Side-chain swaps in a minibinder for adenosylcobinamide kinase

The starting design was an 89-residue minibinder that laid two helices against adenosylcobinamide kinase from Eubacteriales. All structures here were computed, and every effect on binding is a prediction rather than a measurement.

Target sequence: MILIIGGNSQGKLQFAQEMLQIENEMISDGGTCQLEEAFEKPLLNNLHLLISRLKQQGLDPYSFIEQGIENKPEITIICDELGLGVVPIDREERELQELTGRLLCDLARRAAQVYRVHCSIPVKIKG

Starting binder: SSLLEEGKLIVSNAFTKLQEAFLESVTDVNDLLEFIELHVKKKNEIFDFVDDKGDNFTKKDLKKVARRIKKFYKKIAKKFPFLKDFINQ

Predicted structure:
């Protein structure tokens, strides 16, 4: 799988679409998609929002994402990197950020390629 | 605002600024993974101290928080030399 990280609105989606040569209909939005369909398309955007939704529904994000990647090993995943902006003072928000960070570490270890996008400039940091 | 709220904001600001400085310079995934682990672990350790004190949080505790942050910054500068200029400011 390919992992693309970076800040909110840094150009991650545009970079992914150009790299994969795909149109919007081939993209799942982690914030709004049906959960069971999240890993069906070539590109999953906003993984951090999907993690939040999974946690809110009492599902295990590790197991859910692991199954999704096993079912589509060549998927490209976009996720906001480690806590862009202010580190939360709220405990529940901190716990979500920690969960997301740990998941990103696991995904980065598994990914064949990792890109970081900052100000629309992609840098390959693995692969 | 209360001393407790001030303590939480000091921790939040310190770890936010460290994260921003790191992410601006990182070029290697192994450095990124190591930083995430260290940053999350220490941040939570210090927040847990503040949260456990609650309304019993004192000005002495605030100084202890500041000292723990400074110690962590020094550790991070040793691990990631590209952060030394940020930390020495």
């Amino acid at each position: 799988m390919i992992l693309i990280i970076g800040g909110n609105s840094q150009g991650k989606l545009q970079f992914a679409q150009e790299m994969l040569q795909i149109e919007n209909e081939m993209i799942s939005d982690g914030g709004t998609c049906q959960l069971e369909e999240a890993f069906e398309k070539p590109l999953l955007n906003n993984l951090h929002l999907l993690i939040s939704r999974l946690k809110q529904q009492g599902l295990d994000p590790y197991s859910f994402i692991e199954q999704g990647i096993e079912n589509k090993p060549e998927i490209t995943i976009i996720c906001d990197e480690l806590g862009l902006g202010v580190v939360p003072i709220d405990r529940e928000e901190r716990e979500l950020q920690e969960l997301t960070g740990r998941l990103l570490c696991d995904l980065a270890r598994r990914a064949a390629q990792v890109y970081r996008v900052h100000c629309s400039i992609p840098v390959k940091i693995k692969g | 605002s209360s001393l407790l709220e001030e303590g939480k904001l000091i921790v939040s600001n310190a770890f936010t600024k460290l994260q921003e400085a790191f992410l601006e310079s990182v070029t290697d995934v192994n450095d990124l993974l190591e930083f995430i682990e260290l940053h999350v672990k220490k941040k939570n350790e210090i927040f847990d101290f503040v949260d456990d004190k609650g309304d019993n949080f004192t000005k002495k505790d605030l100084k202890k928080v500041a000292r723990r942050i400074k110690k962590f910054y020094k550790k991070i500068a040793k691990k990631f030399p590209f952060l030394k200029d940020f930390i020495n400011q």

The binder's first helix followed a target loop running from E81 to I89, with S12, T16 and Q19 hydrogen bonding to the loop's backbone. Its second helix ran from V29, beside a target strand, along the target helix bearing C105, E98, R94 and R91. Each candidate was built on the best design so far, called the template, and compared with it. Swaps always refer to binder residues.

The first candidate was K8L/F15W/V29W. K8 had rested on target I89, F15 had grazed target V87, and V29 had sat against target I125 and K126, sharing a backbone hydrogen bond with I125. Predicted affinity fell. L8 and W15 made much the same contacts as before, while W29 reached target R109 but lost the backbone bond. The bulky ring may have disturbed that pairing, though the swaps were not separated.

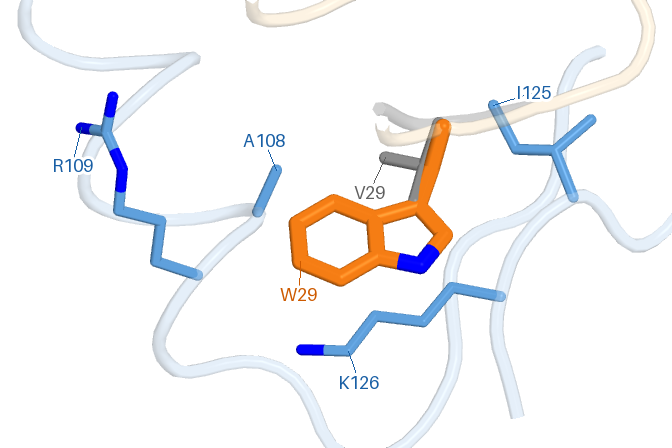
V29W beside target A108, R109, I125 and K126, with the old side chain gray, the new one orange and target residues blue. In every panel, a dashed line is a polar contact in that particular model; the text follows the consensus of the predictions, so the two can differ.

T16H/V40M changed both helices. T16 had touched target V86 and bonded to the backbone of V87, while V40 had leaned on target E98. The candidate ranked about the same and was not kept. H16 bonded to the backbone of target G85 instead, and M40 stretched across target E98, G101 and R102. Both swaps may have been neutral, or their effects may have cancelled.

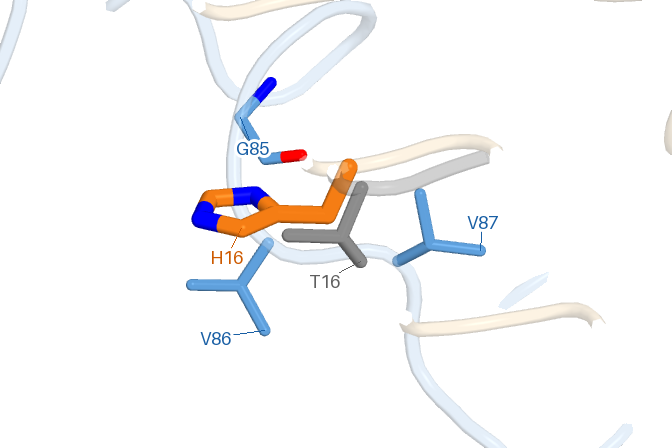
T16H with target G85, V86 and V87.

In F35W/F47Q, both on the second helix, F35 had no lasting contact with the target, whereas F47 had lain against target I89 and R94. This pair came out behind in the prediction. W35 stayed out of the interface, and Q47 hydrogen bonded to target R94 and the backbone of P88. Polar groups must give up water to form such bonds, so these may have been poor compensation for an aromatic ring.

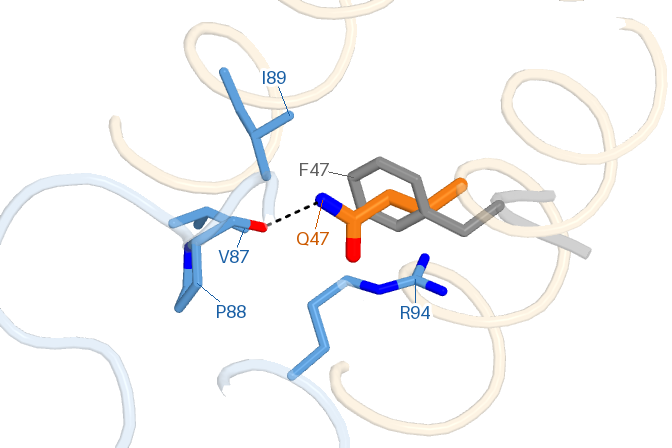
F47Q among target V87, P88, I89 and R94.

E20N replaced a first-helix glutamate that had no regular partner on the target. Predicted affinity held level, and the template stayed. N20 settled against target G85 and bonded to its backbone, a contact apparently worth little alone.

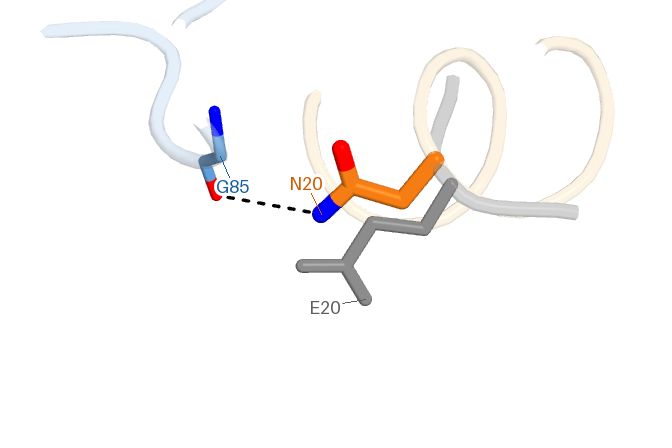
E20N next to target G85.

V29Q altered only the valine that paired with the backbone of target I125 and touched K126. It ranked far worse. The binder could not be placed reliably, so there were no new contacts to inspect. A compact, nonpolar side chain probably suited this strand better than a flexible, polar one.

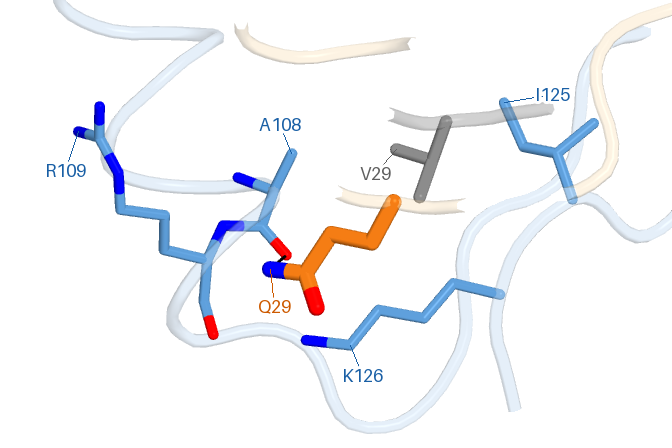
V29Q with target A108, R109, I125 and K126.

N44R/D51E lengthened two side chains on the second helix. N44 had hydrogen bonded to target E98, and D51 had formed salt bridges with target R91 and R94. The change was computed to be favorable, and this became the template. R44 made a salt bridge with target E98, despite the like charge of target R102 nearby, and E51 held on to both arginines. Better charge pairing was the likely reason, though neither swap was tried alone.

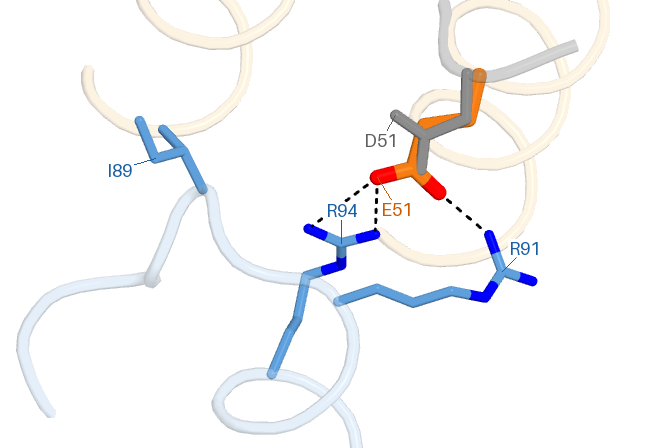
D51E with target I89, R91 and R94.

K8L/S12L put two leucines on the first helix, where K8 had touched target I89 and S12 had bonded to the backbone of target V87. The candidate ranked worse. L12 lay against target V87 and I89 but had no hydroxyl to make the bond, and L8 lost regular contact. Added nonpolar surface seemed unable to replace a small polar residue fitted to the loop.

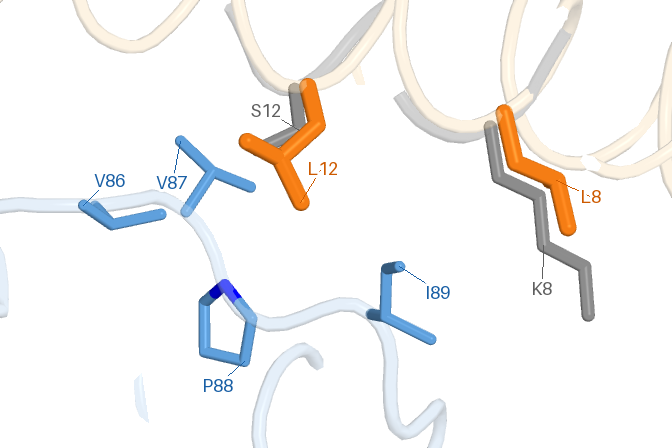
S12L and K8L along target V86, V87, P88 and I89.

E20N was then applied to the newer template, in which E20 still lacked a stable contact. The prediction was essentially unchanged, and the swap was set aside. N20 again bonded to the backbone of target G85, while the backbone bond between binder V29 and target I125 disappeared, possibly offsetting any gain.

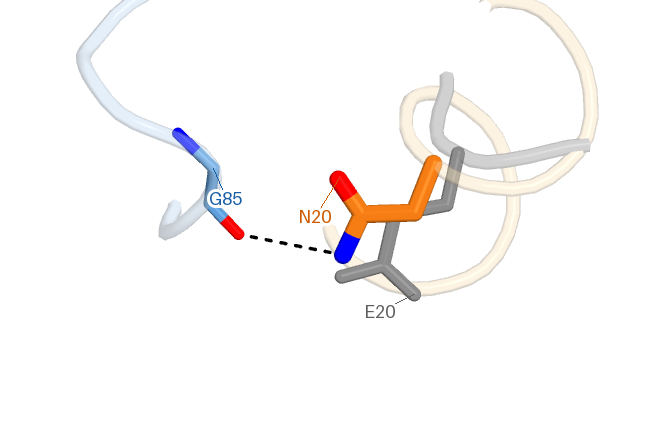
E20N and target G85.

D28V/L33F/D48Y involved a loop aspartate that had brushed target I125, a second-helix leucine that had rested on target C105, and an aspartate with no consistent partner. It came out far behind in the prediction, with no trustworthy binding arrangement. Phenylalanine may have been too large for the space by target C105, but losing either aspartate could also have mattered.

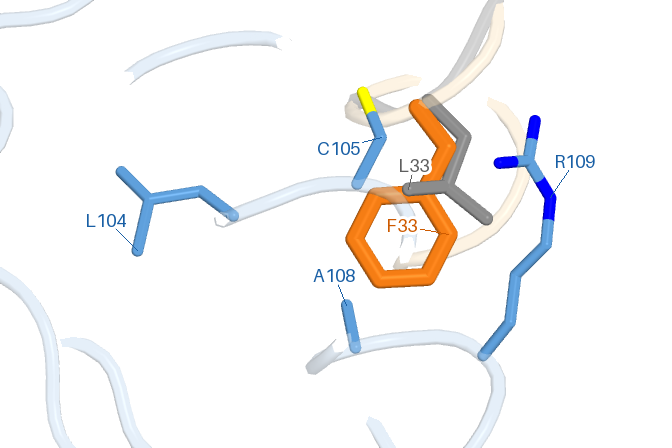
L33F, with the variant laid onto the earlier design's pose, near target L104, C105, A108 and R109.

K8V shortened the side chain lying on target I89. It was computed to be about neutral and was not carried forward. V8 touched the same isoleucine, which suggested that the lysine had contributed through its hydrocarbon stem more than its charge.

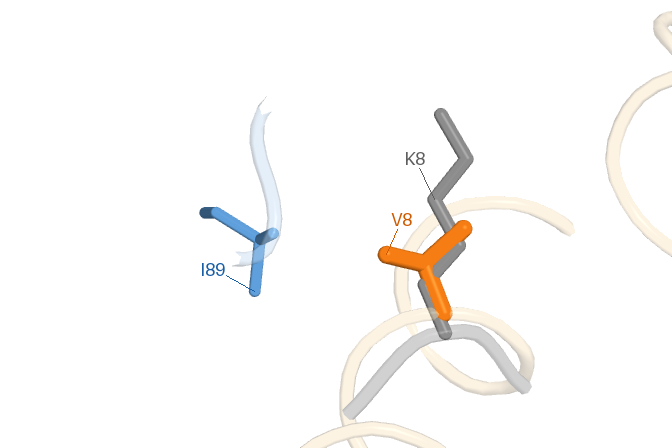
K8V beside target I89.

I36T/K43A/R44N changed the middle of the second helix. I36 had covered target G101 and C105, K43 had lain across target V87 and E98, and R44 had paired with the charge of E98. Predicted affinity dropped. T36 kept its neighbors and added target L82, A43 no longer reached the target, and N44 offered a hydrogen bond in place of the salt bridge. Reduced hydrophobic burial and weaker charge pairing could both have contributed.

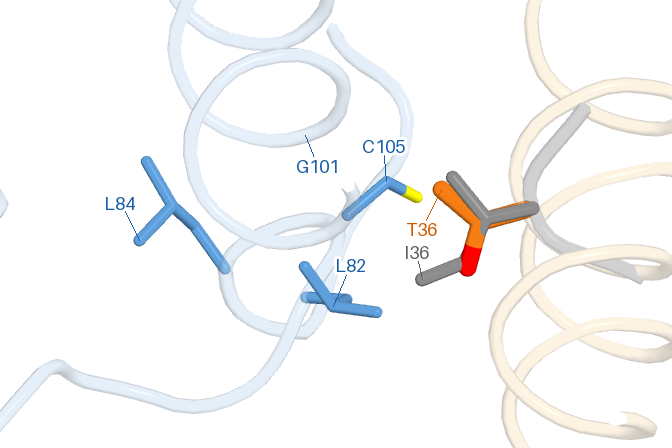
I36T among target L82, L84, G101 and C105.

L33I exchanged the leucine on target C105 for its isomer. The candidate ranked better and became the template. I33 touched target A108 and R109 as well as C105, and binder V29 picked up target V114. With size and hydrophobicity nearly unchanged, the gain probably came from shape, as branching nearer the backbone seemed to fit this end of the target helix.

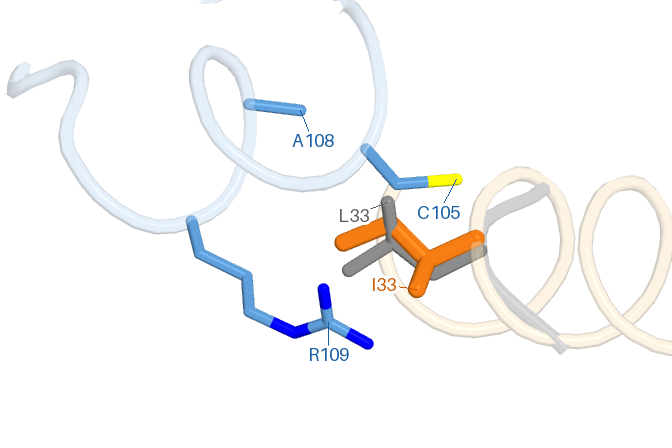
L33I against target C105, A108 and R109.

S12W/R44Y placed aromatic rings where S12 had bonded to the backbone of target V87 and R44 had formed a salt bridge with target E98. Predicted affinity fell sharply. W12 spread over target G83, V86 and V87 and bonded to the backbone of V86, while Y44 met target R94, Q97 and E98. However, the salt bridge was gone, binder K8 and L9 left target I89, and binder T16 left target V86. The rings probably made their contacts at the expense of the existing fit.

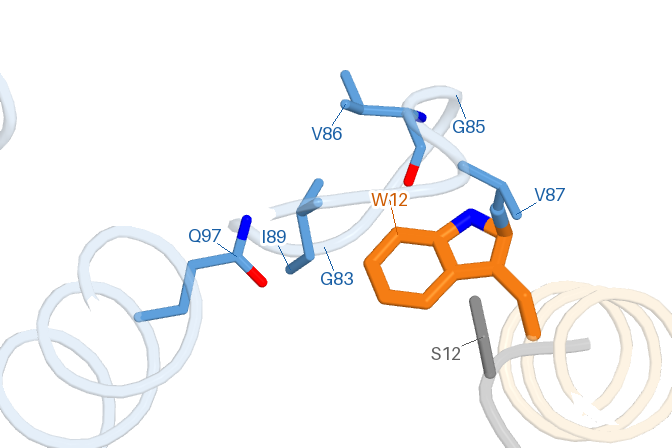
S12W with target G83, G85, V86, V87, I89 and Q97.

E20N/E24Y/V40M came next. E20 had no settled partner, E24 had only skimmed target H118, and V40 had touched target E98. The candidate came out ahead in the prediction, and all three swaps entered the template. N20 bonded to the backbone of target G85, Y24 lay on target H118 and bonded through its own backbone to target R116, and M40 spanned target E98 and R102. Binder L32 also gained target I5 and I125. Several modest additions may have worked together, since E20N alone had made no clear difference.

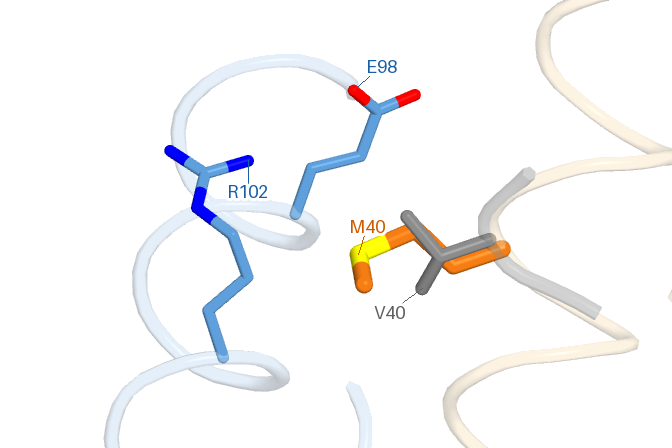
V40M with target E98 and R102.

I33E/R44M/E51N redistributed charge along the second helix. I33 had fitted against target C105, A108 and R109, R44 had paired with target E98, and E51 with target R91 and R94. The combination was computed to be strongly unfavorable. E33 formed a salt bridge with target R109 but left its other neighbors, M44 shifted onto target P88, R94 and Q97, and N51 disengaged. Binder S12 and T16 also lost their bonds to target V87. Removing a hydrophobic anchor together with established charge pairs probably unsettled both helices.

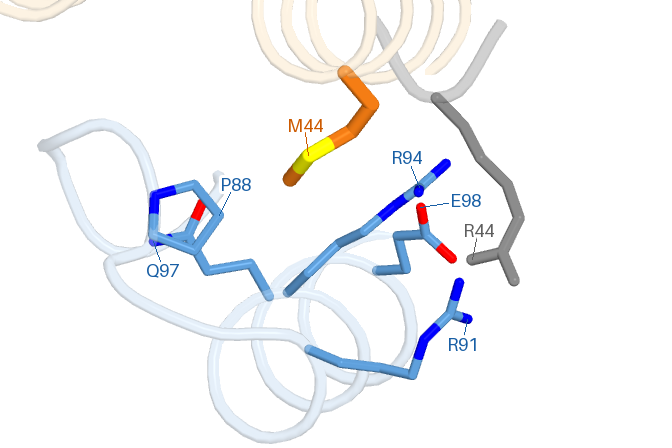
R44M among target P88, R91, R94, Q97 and E98.

K8L/Y24E replaced the lysine on target I89 and the tyrosine that met target R116 and H118. It ranked about level, leaving the template in place. L8 still touched target I89 and E24 hydrogen bonded to target H118, while binder L32 lost target I5 and I125. Unless L8 compensated, neither the tyrosine nor those L32 contacts appeared essential.

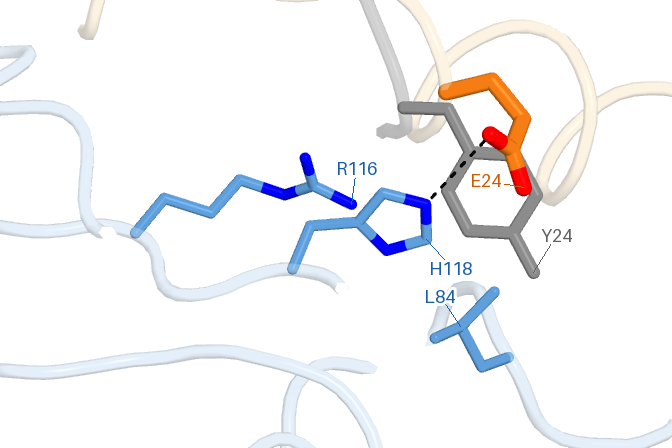
Y24E with target L84, R116 and H118.

The best design overall carried E20N/E24Y/L33I/V40M/N44R/D51E. It ranked far better than the start, and its interface was predicted with confidence.

Final binder: SSLLEEGKLIVSNAFTKLQNAFLYSVTDVNDLIEFIELHMKKKREIFDFVEDKGDNFTKKDLKKVARRIKKFYKKIAKKFPFLKDFINQ

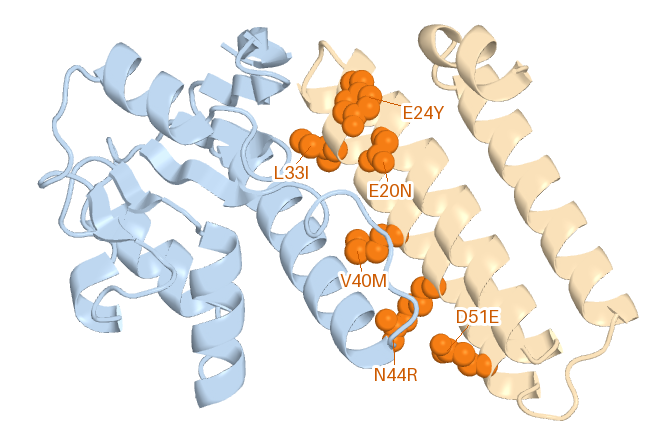
The final complex, with the target pale blue, the binder pale orange and side chains that differ from the start as orange spheres.

For this target, the predictions favored compact, branched hydrophobic residues at the start of the binder's second helix: valine at 29, with its backbone paired to target I125, and isoleucine at 33 against target C105, A108 and R109. Single swaps supported both choices. Farther along, where the evidence came from combined swaps, they favored keeping I36, K43 and F47, accepted methionine at 40, and preferred complementary charges, with arginine at 44 facing target E98 and an acidic residue at 51 facing target R91 and R94.

On the first helix, the predictions favored polar side chains that bonded to the backbone of the target loop, especially a small serine at 12, with more latitude at 8, 16, 20 and 24. They argued against glutamine at 29 and against combinations that put bulk at 12, 29 or 33, placed a charge at 33, or removed the salt bridges, even when new contacts appeared in exchange.